Student: The target is a bacterial type II toxin-antitoxin system VapC family toxin, with this sequence: MIILDTHTLIWFIMNDVKLSNNAKKLVVSSEAVFVSVATLWEIAIKMSIGKLSLDGDFDDLFPAQLLANELKVLPIHVDHLSQVSQLPLHHRDPFDRLIIAQGMVENMPIISRDAAFDAYPVKRIW
The starting minibinder is: QESLRRIREDLEEEEREFREYYRYLLARAKSEEEREEIRENYRFMRKVFELEFKKLRKMEEKARREREQ

Tutor: All the structures and binding effects here are computed, not measured.

Student: How does the mutant with E to F at binder position 17 rank against the starting design?

Tutor: Far below it in predicted binding. E17, in the binder's first helix, lies against the target's I49 and forms a salt bridge with its K51. Phenylalanine cannot pair with that charge, which may be why the mutant has no reliable placement on the target.

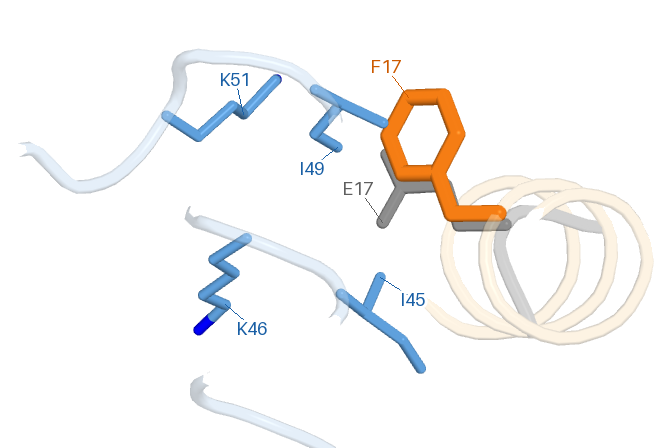
E to F at position 17 near target I45, K46, I49 and K51, with the old side chain gray, the new one orange and target residues blue. The close-ups each come from a single predicted structure, whose polar contacts are dashed; some don't hold up in repeat predictions, and the text doesn't count them.

Student: Imagine E to D at position 52 together with K to I at position 55. How does affinity compare?

Tutor: Predicted affinity is much lower, and the docking becomes uncertain. In the second helix, E52 pairs with target R97, while K55 hydrogen-bonds to the backbone of target V84 and L87. Aspartate has less reach and isoleucine's side chain cannot donate hydrogen bonds, so either could be responsible.

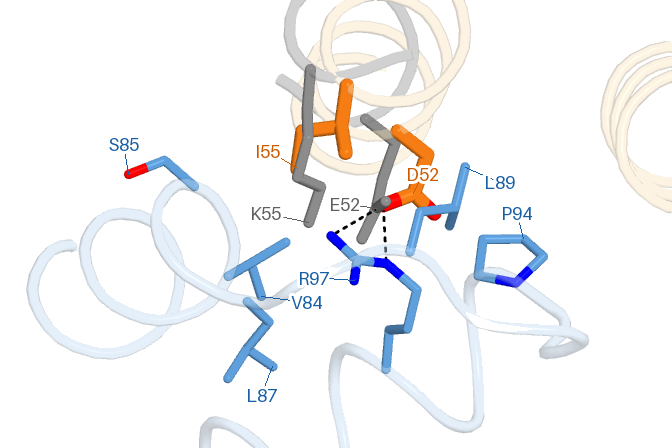
E to D at position 52 and K to I at position 55, near target V84, L87 and R97.

Student: With E to M at position 2 and F to L at position 18, does it bind more or less avidly?

Tutor: More avidly, by prediction, so this mutant becomes the current lead. Position 2, in a loop, has no lasting target contact before or after. L18 keeps the phenylalanine's contacts with target W41 and I45, while binder F49 gains contact with target P94, and binder K55 with target S85. The smaller side chain may let the helices settle differently, but neither substitution can be credited alone.

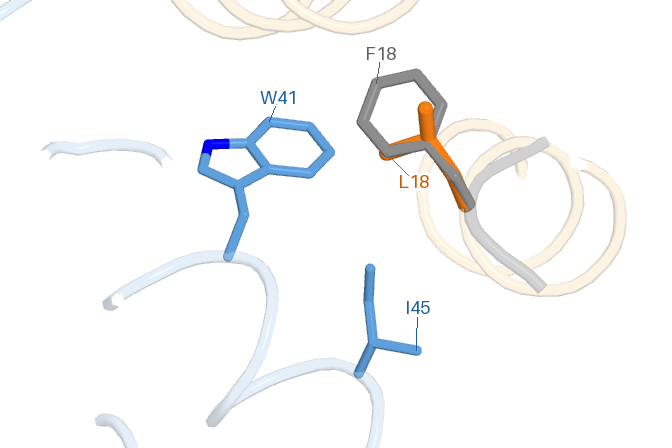
F to L at position 18, beside target W41 and I45.

Student: Is E to P at position 13 harmful or helpful?

Tutor: Very harmful, the predictions say, leaving no dependable binding arrangement. In the current lead, E13 also forms a salt bridge with target K51. Proline removes the charge and lacks the backbone hydrogen a helix needs, so it may damage both the contact and the first helix.

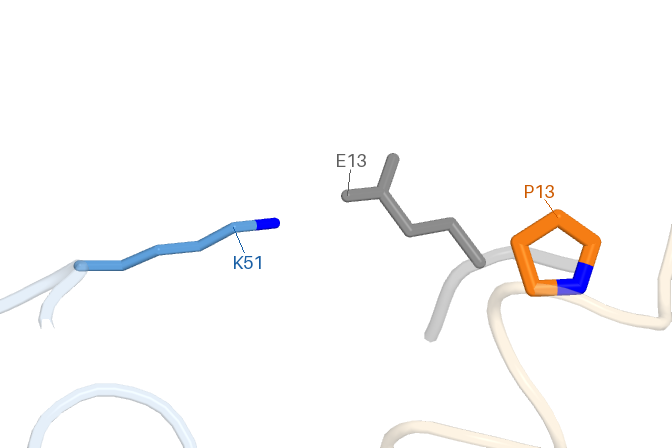
E to P at position 13 near target K51, with the mutant overlaid on the earlier design's pose.

Student: If L to Y at position 11 goes in, is the complex more or less stable?

Tutor: Much less stable in the modelling, with no convincing fit. L11 rests against the nonpolar ring of target P94. Tyrosine is bulkier and carries a polar hydroxyl, which may not suit a spot that fits leucine closely.

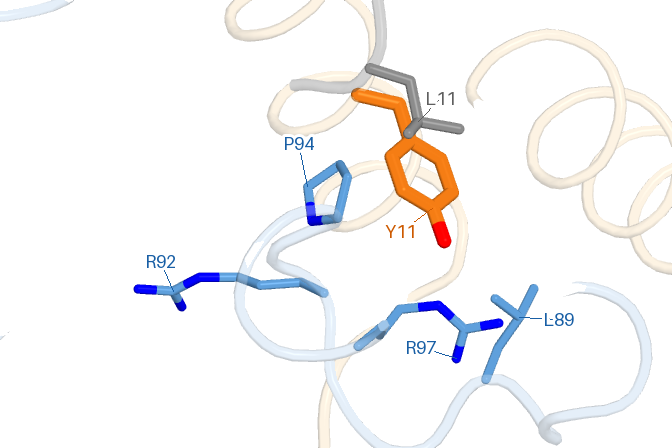
L to Y at position 11, near target L89, R92, P94 and R97.

Student: How does E to R at position 17 with L to G at position 51 fare?

Tutor: It is predicted to fare far worse, and its placement is unreliable. Arginine puts a positive charge where glutamate pairs with target K51. Glycine removes binder L51's hydrophobic contact with target L81 and S85, and tends to loosen helices. Both are plausible causes, and this mutant cannot separate them.

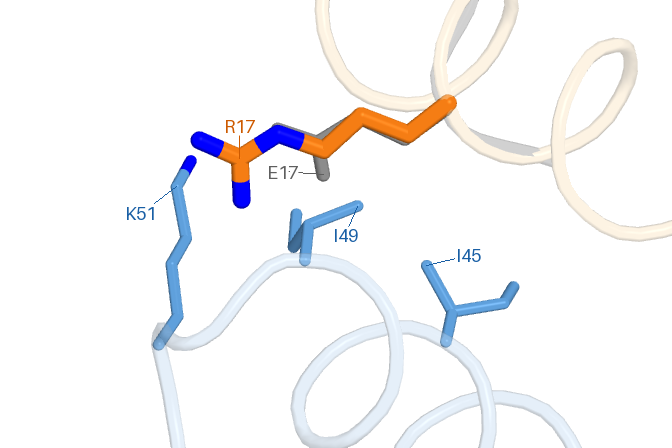
E to R at position 17 near target I45, I49 and K51, overlaid on the earlier design's pose.

Student: Where does E to I at position 14 rank against the current lead?

Tutor: Far below it in predicted binding, with no trustworthy docking. E14 lies against target P94 and F95, close to the negative target D93. Removing that like charge looks attractive on paper, but isoleucine branches near the backbone and may fit poorly where glutamate's flexible chain lies.

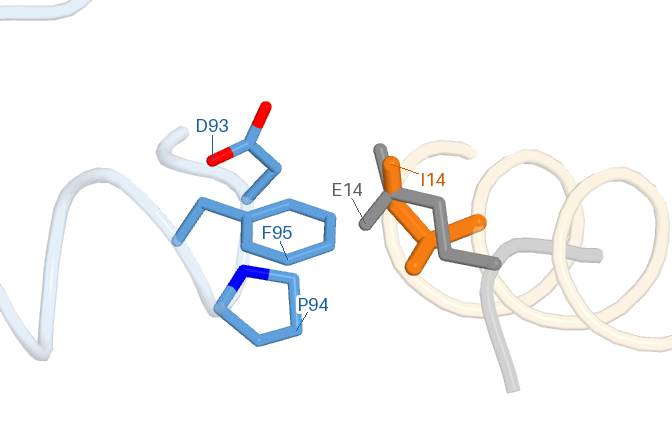
E to I at position 14, beside target D93, P94 and F95.

Student: Suppose the only difference is E to H at position 17. What happens to affinity?

Tutor: Predicted affinity is lower. Histidine keeps the contact with target I49 and adds target I45, but the salt bridge to target K51 disappears. Binder E14 also loses its closeness to target D93. Every mutant that replaces E17 falls behind, suggesting its charge matters more than added nonpolar contact.

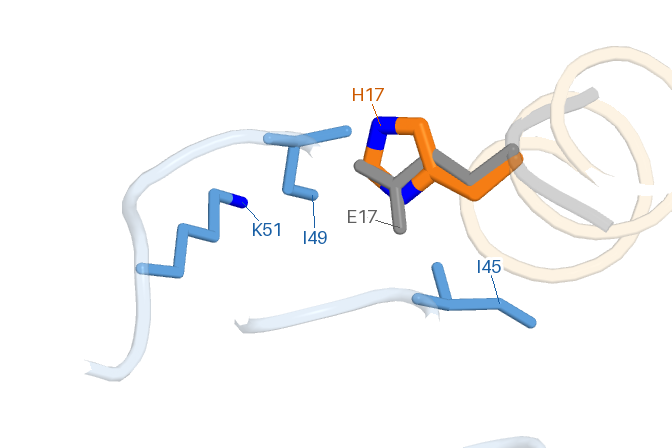
E to H at position 17, beside target I45, I49 and K51.

Student: Does L to A at position 11 bind more or less avidly?

Tutor: Far less avidly, according to the predictions, and no clear bound arrangement emerges. Alanine is probably too short to cover target P94 as leucine does. Since tyrosine also does badly, the site seems to want a medium-sized hydrophobic side chain.

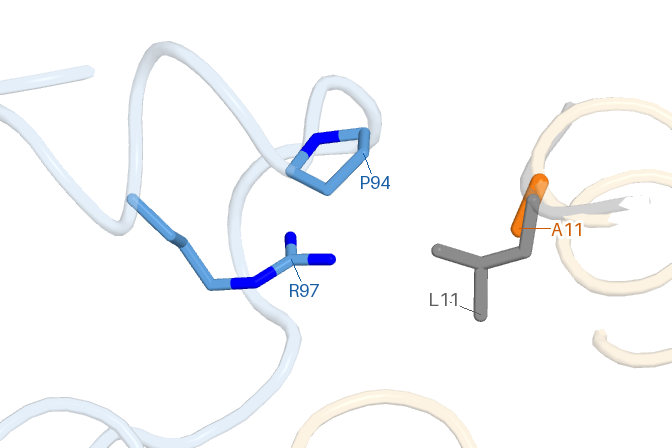
L to A at position 11 near target P94 and R97, overlaid on the earlier design's pose.

Student: Does E to S at position 14 help or harm?

Tutor: It harms predicted binding. Serine removes the like charge near target D93 but only grazes target P94 and F95. Elsewhere, binder M45 loses target W41, binder V48 gains target L81, and binder K55 trades target S85 for L87. As with isoleucine, shedding the charge apparently does not make up for losing glutamate's fit.

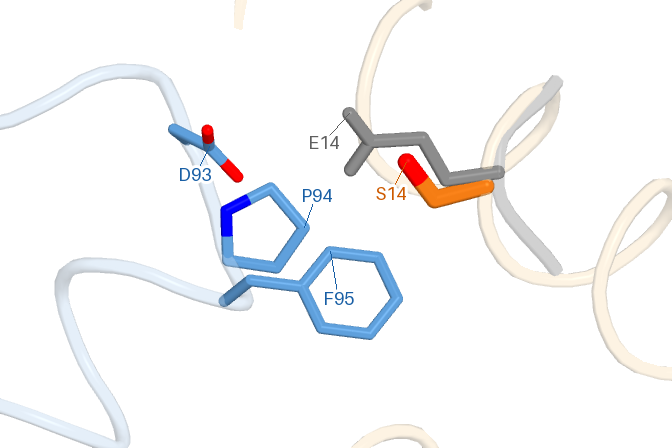
E to S at position 14, beside target D93, P94 and F95.

Student: Would K to R at position 55 make the complex more or less stable?

Tutor: Much less stable, as computed, with the binder's position in doubt. K55 touches target S85 and hydrogen-bonds to the backbone of target V84 and L87, despite the positive target R97 nearby. Arginine keeps the charge, but its broad, flat end may not fit where lysine's compact tip does.

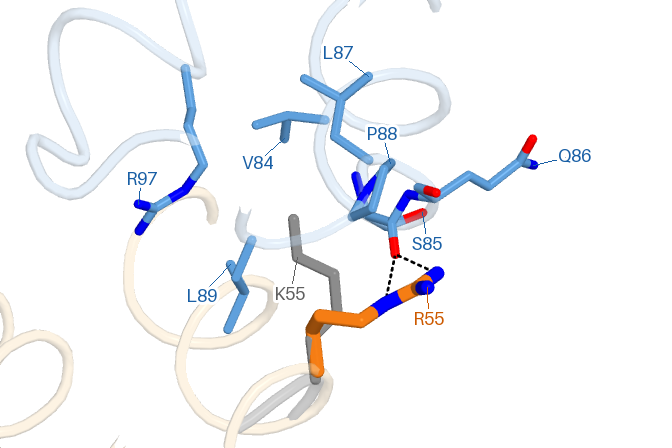
K to R at position 55, near target V84, S85, L87 and R97.

Student: How does Y to W at position 22 fare against the current lead?

Tutor: Worse, in the predictions. Y22 only brushes target W41, whereas tryptophan makes fuller contact. Binder E14 also gains a salt bridge with target K46, and binder V48 reaches target L81. These apparent gains do not explain the decline.

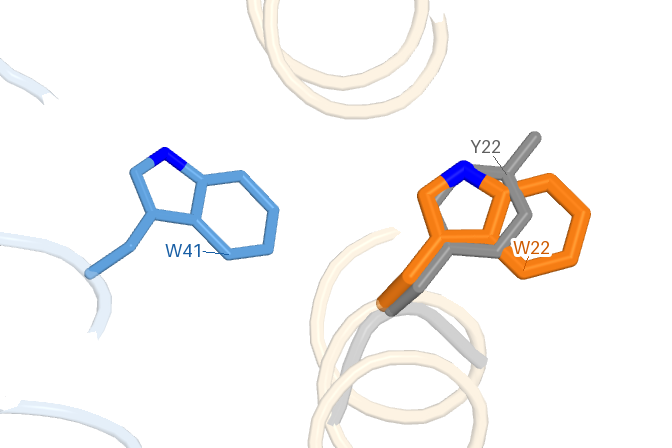
Y to W at position 22, beside target W41.

Student: How would you rank D to E at position 10?

Tutor: Below the current lead in predicted binding. D10 forms a salt bridge with target R92. Glutamate keeps it and lies against that arginine, and binder E14 gains a bridge to target K46. However, the longer side chain brings its charge near target D93, and that repulsion may outweigh the gains.

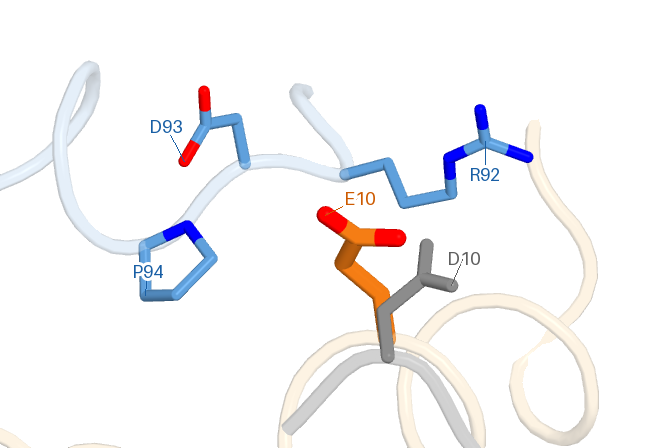
D to E at position 10, near target R92, D93 and P94.

Student: Imagine F to A at position 49. How does affinity compare?

Tutor: Expected affinity is far lower, and the mutant cannot be placed with confidence. From the second helix, binder F49 covers target P94 and F95. Alanine's methyl group probably leaves a gap over that hydrophobic patch.

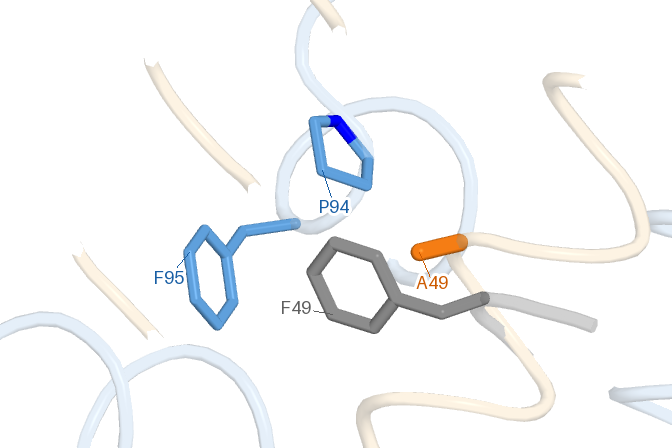
F to A at position 49, beside target P94 and F95.

Student: Is binding more or less avid with E to R at position 14?

Tutor: Less avid, as modelled. Arginine keeps the contacts with target P94 and F95, and binder E52 gains one with target V84. But the like charge near target D93 is exchanged for another near target K51. With isoleucine and serine also behind, this site seems sensitive to both shape and charge.

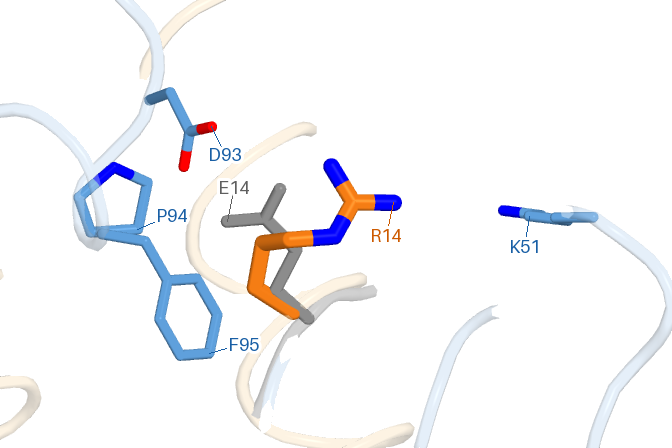
E to R at position 14, near target K51, D93, P94 and F95.

Student: Are L to F at position 25 and M to Y at position 59, together, harmful or helpful?

Tutor: Strongly harmful to predicted binding. L25 touches target W41, but phenylalanine meets target A44 instead. Tyrosine keeps methionine's contact with target L89. Among other shifts, binder M45 leaves target W41 for L98, and binder K55 trades target S85 for L87. Poorer coverage of target W41 may contribute, though neither substitution is isolated.

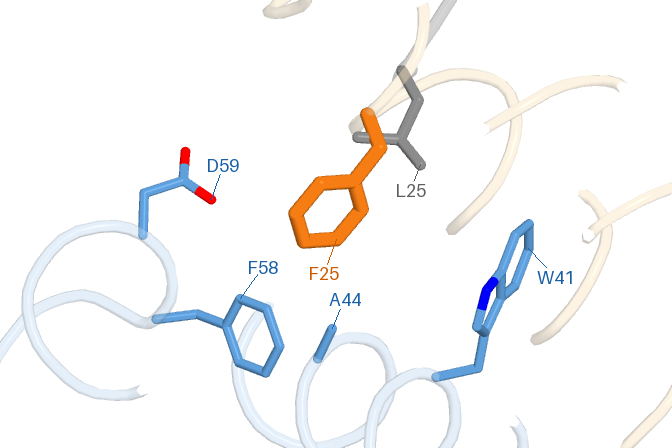
L to F at position 25, near target W41 and A44.

Student: If M to L at position 45 goes in, is the complex more or less stable?

Tutor: More stable, by prediction, and this mutant becomes the current lead. Binder M45 contacts target W41, and leucine keeps that while also reaching target A38 and I76. Its branched, less flexible side chain may fill this hydrophobic patch more snugly.

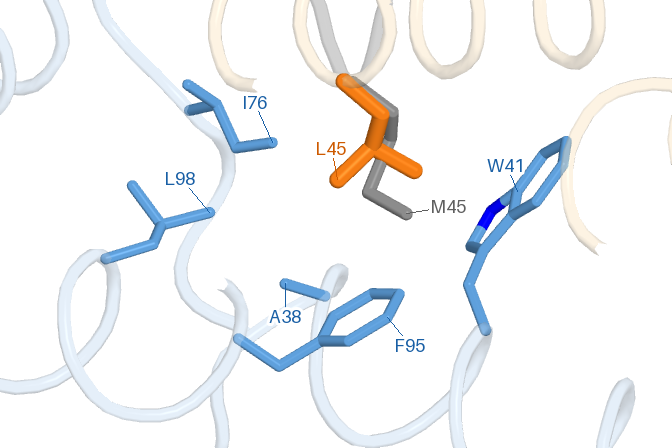
M to L at position 45, near target A38, W41 and I76.

Student: How does I to L at position 7 fare?

Tutor: It is predicted to fare better, so it is carried forward too. Both side chains touch target L89, and the one added contact is elsewhere, between binder L51 and target V84. Leucine generally favors helices more than isoleucine does, which may help seat the binder.

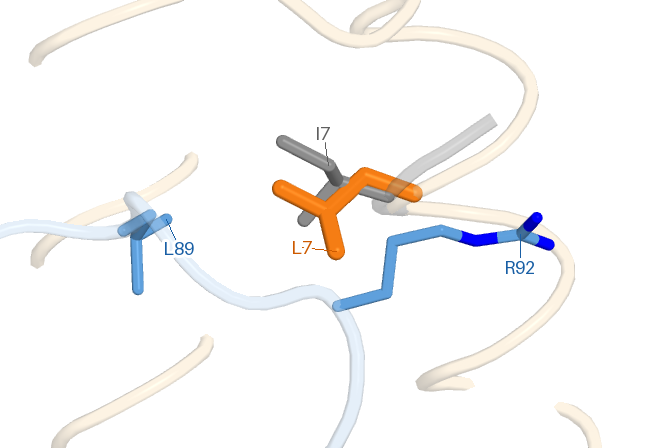
I to L at position 7, near target L89 and R92.

Student: Which design comes out best overall?

Tutor: That one, combining E to M at position 2, I to L at position 7, F to L at position 18 and M to L at position 45. Its interface is confidently modelled, and its predicted binding is far better than the starting design's. Its sequence is: QMSLRRLREDLEEEERELREYYRYLLARAKSEEEREEIRENYRFLRKVFELEFKKLRKMEEKARREREQ

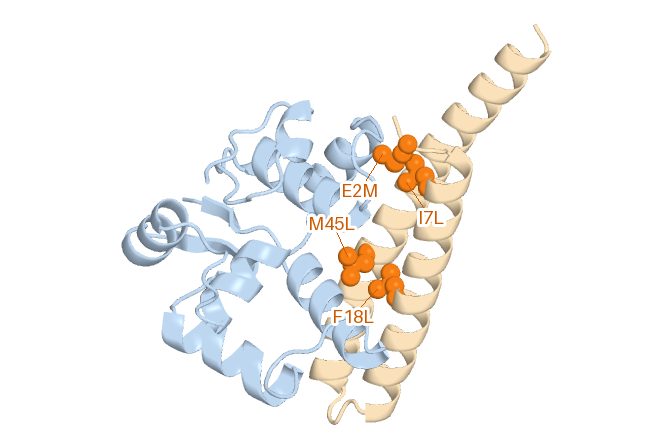
The whole final complex, with the target pale blue, the binder pale orange and side chains that differ from the start as orange spheres.

Student: So what does this target want from a binder?

Tutor: The predictions favor well-fitted hydrophobic side chains: binder L11 and F49 over target P94, binder L7 against target L89, and binder L18 and L45 around target W41. Binder Y21 and L25 also meet that tryptophan, and binder F44 and L51 cover target L81, though their individual contributions are untested.

Among the binder's polar residues, they favor glutamates at 13 and 17 facing target K51, glutamate at 14, aspartate at 10, and lysine at 55 for the backbone of target V84 and L87. Binder E52 pairs with target R97, but is never changed alone.

They disfavor proline in the first helix, alanine at 11 or 49, larger rings at 11 or 22, and losing the charge at 17. Even keeping the charge while enlarging the side chain, at 10 or 55, lowers predicted binding.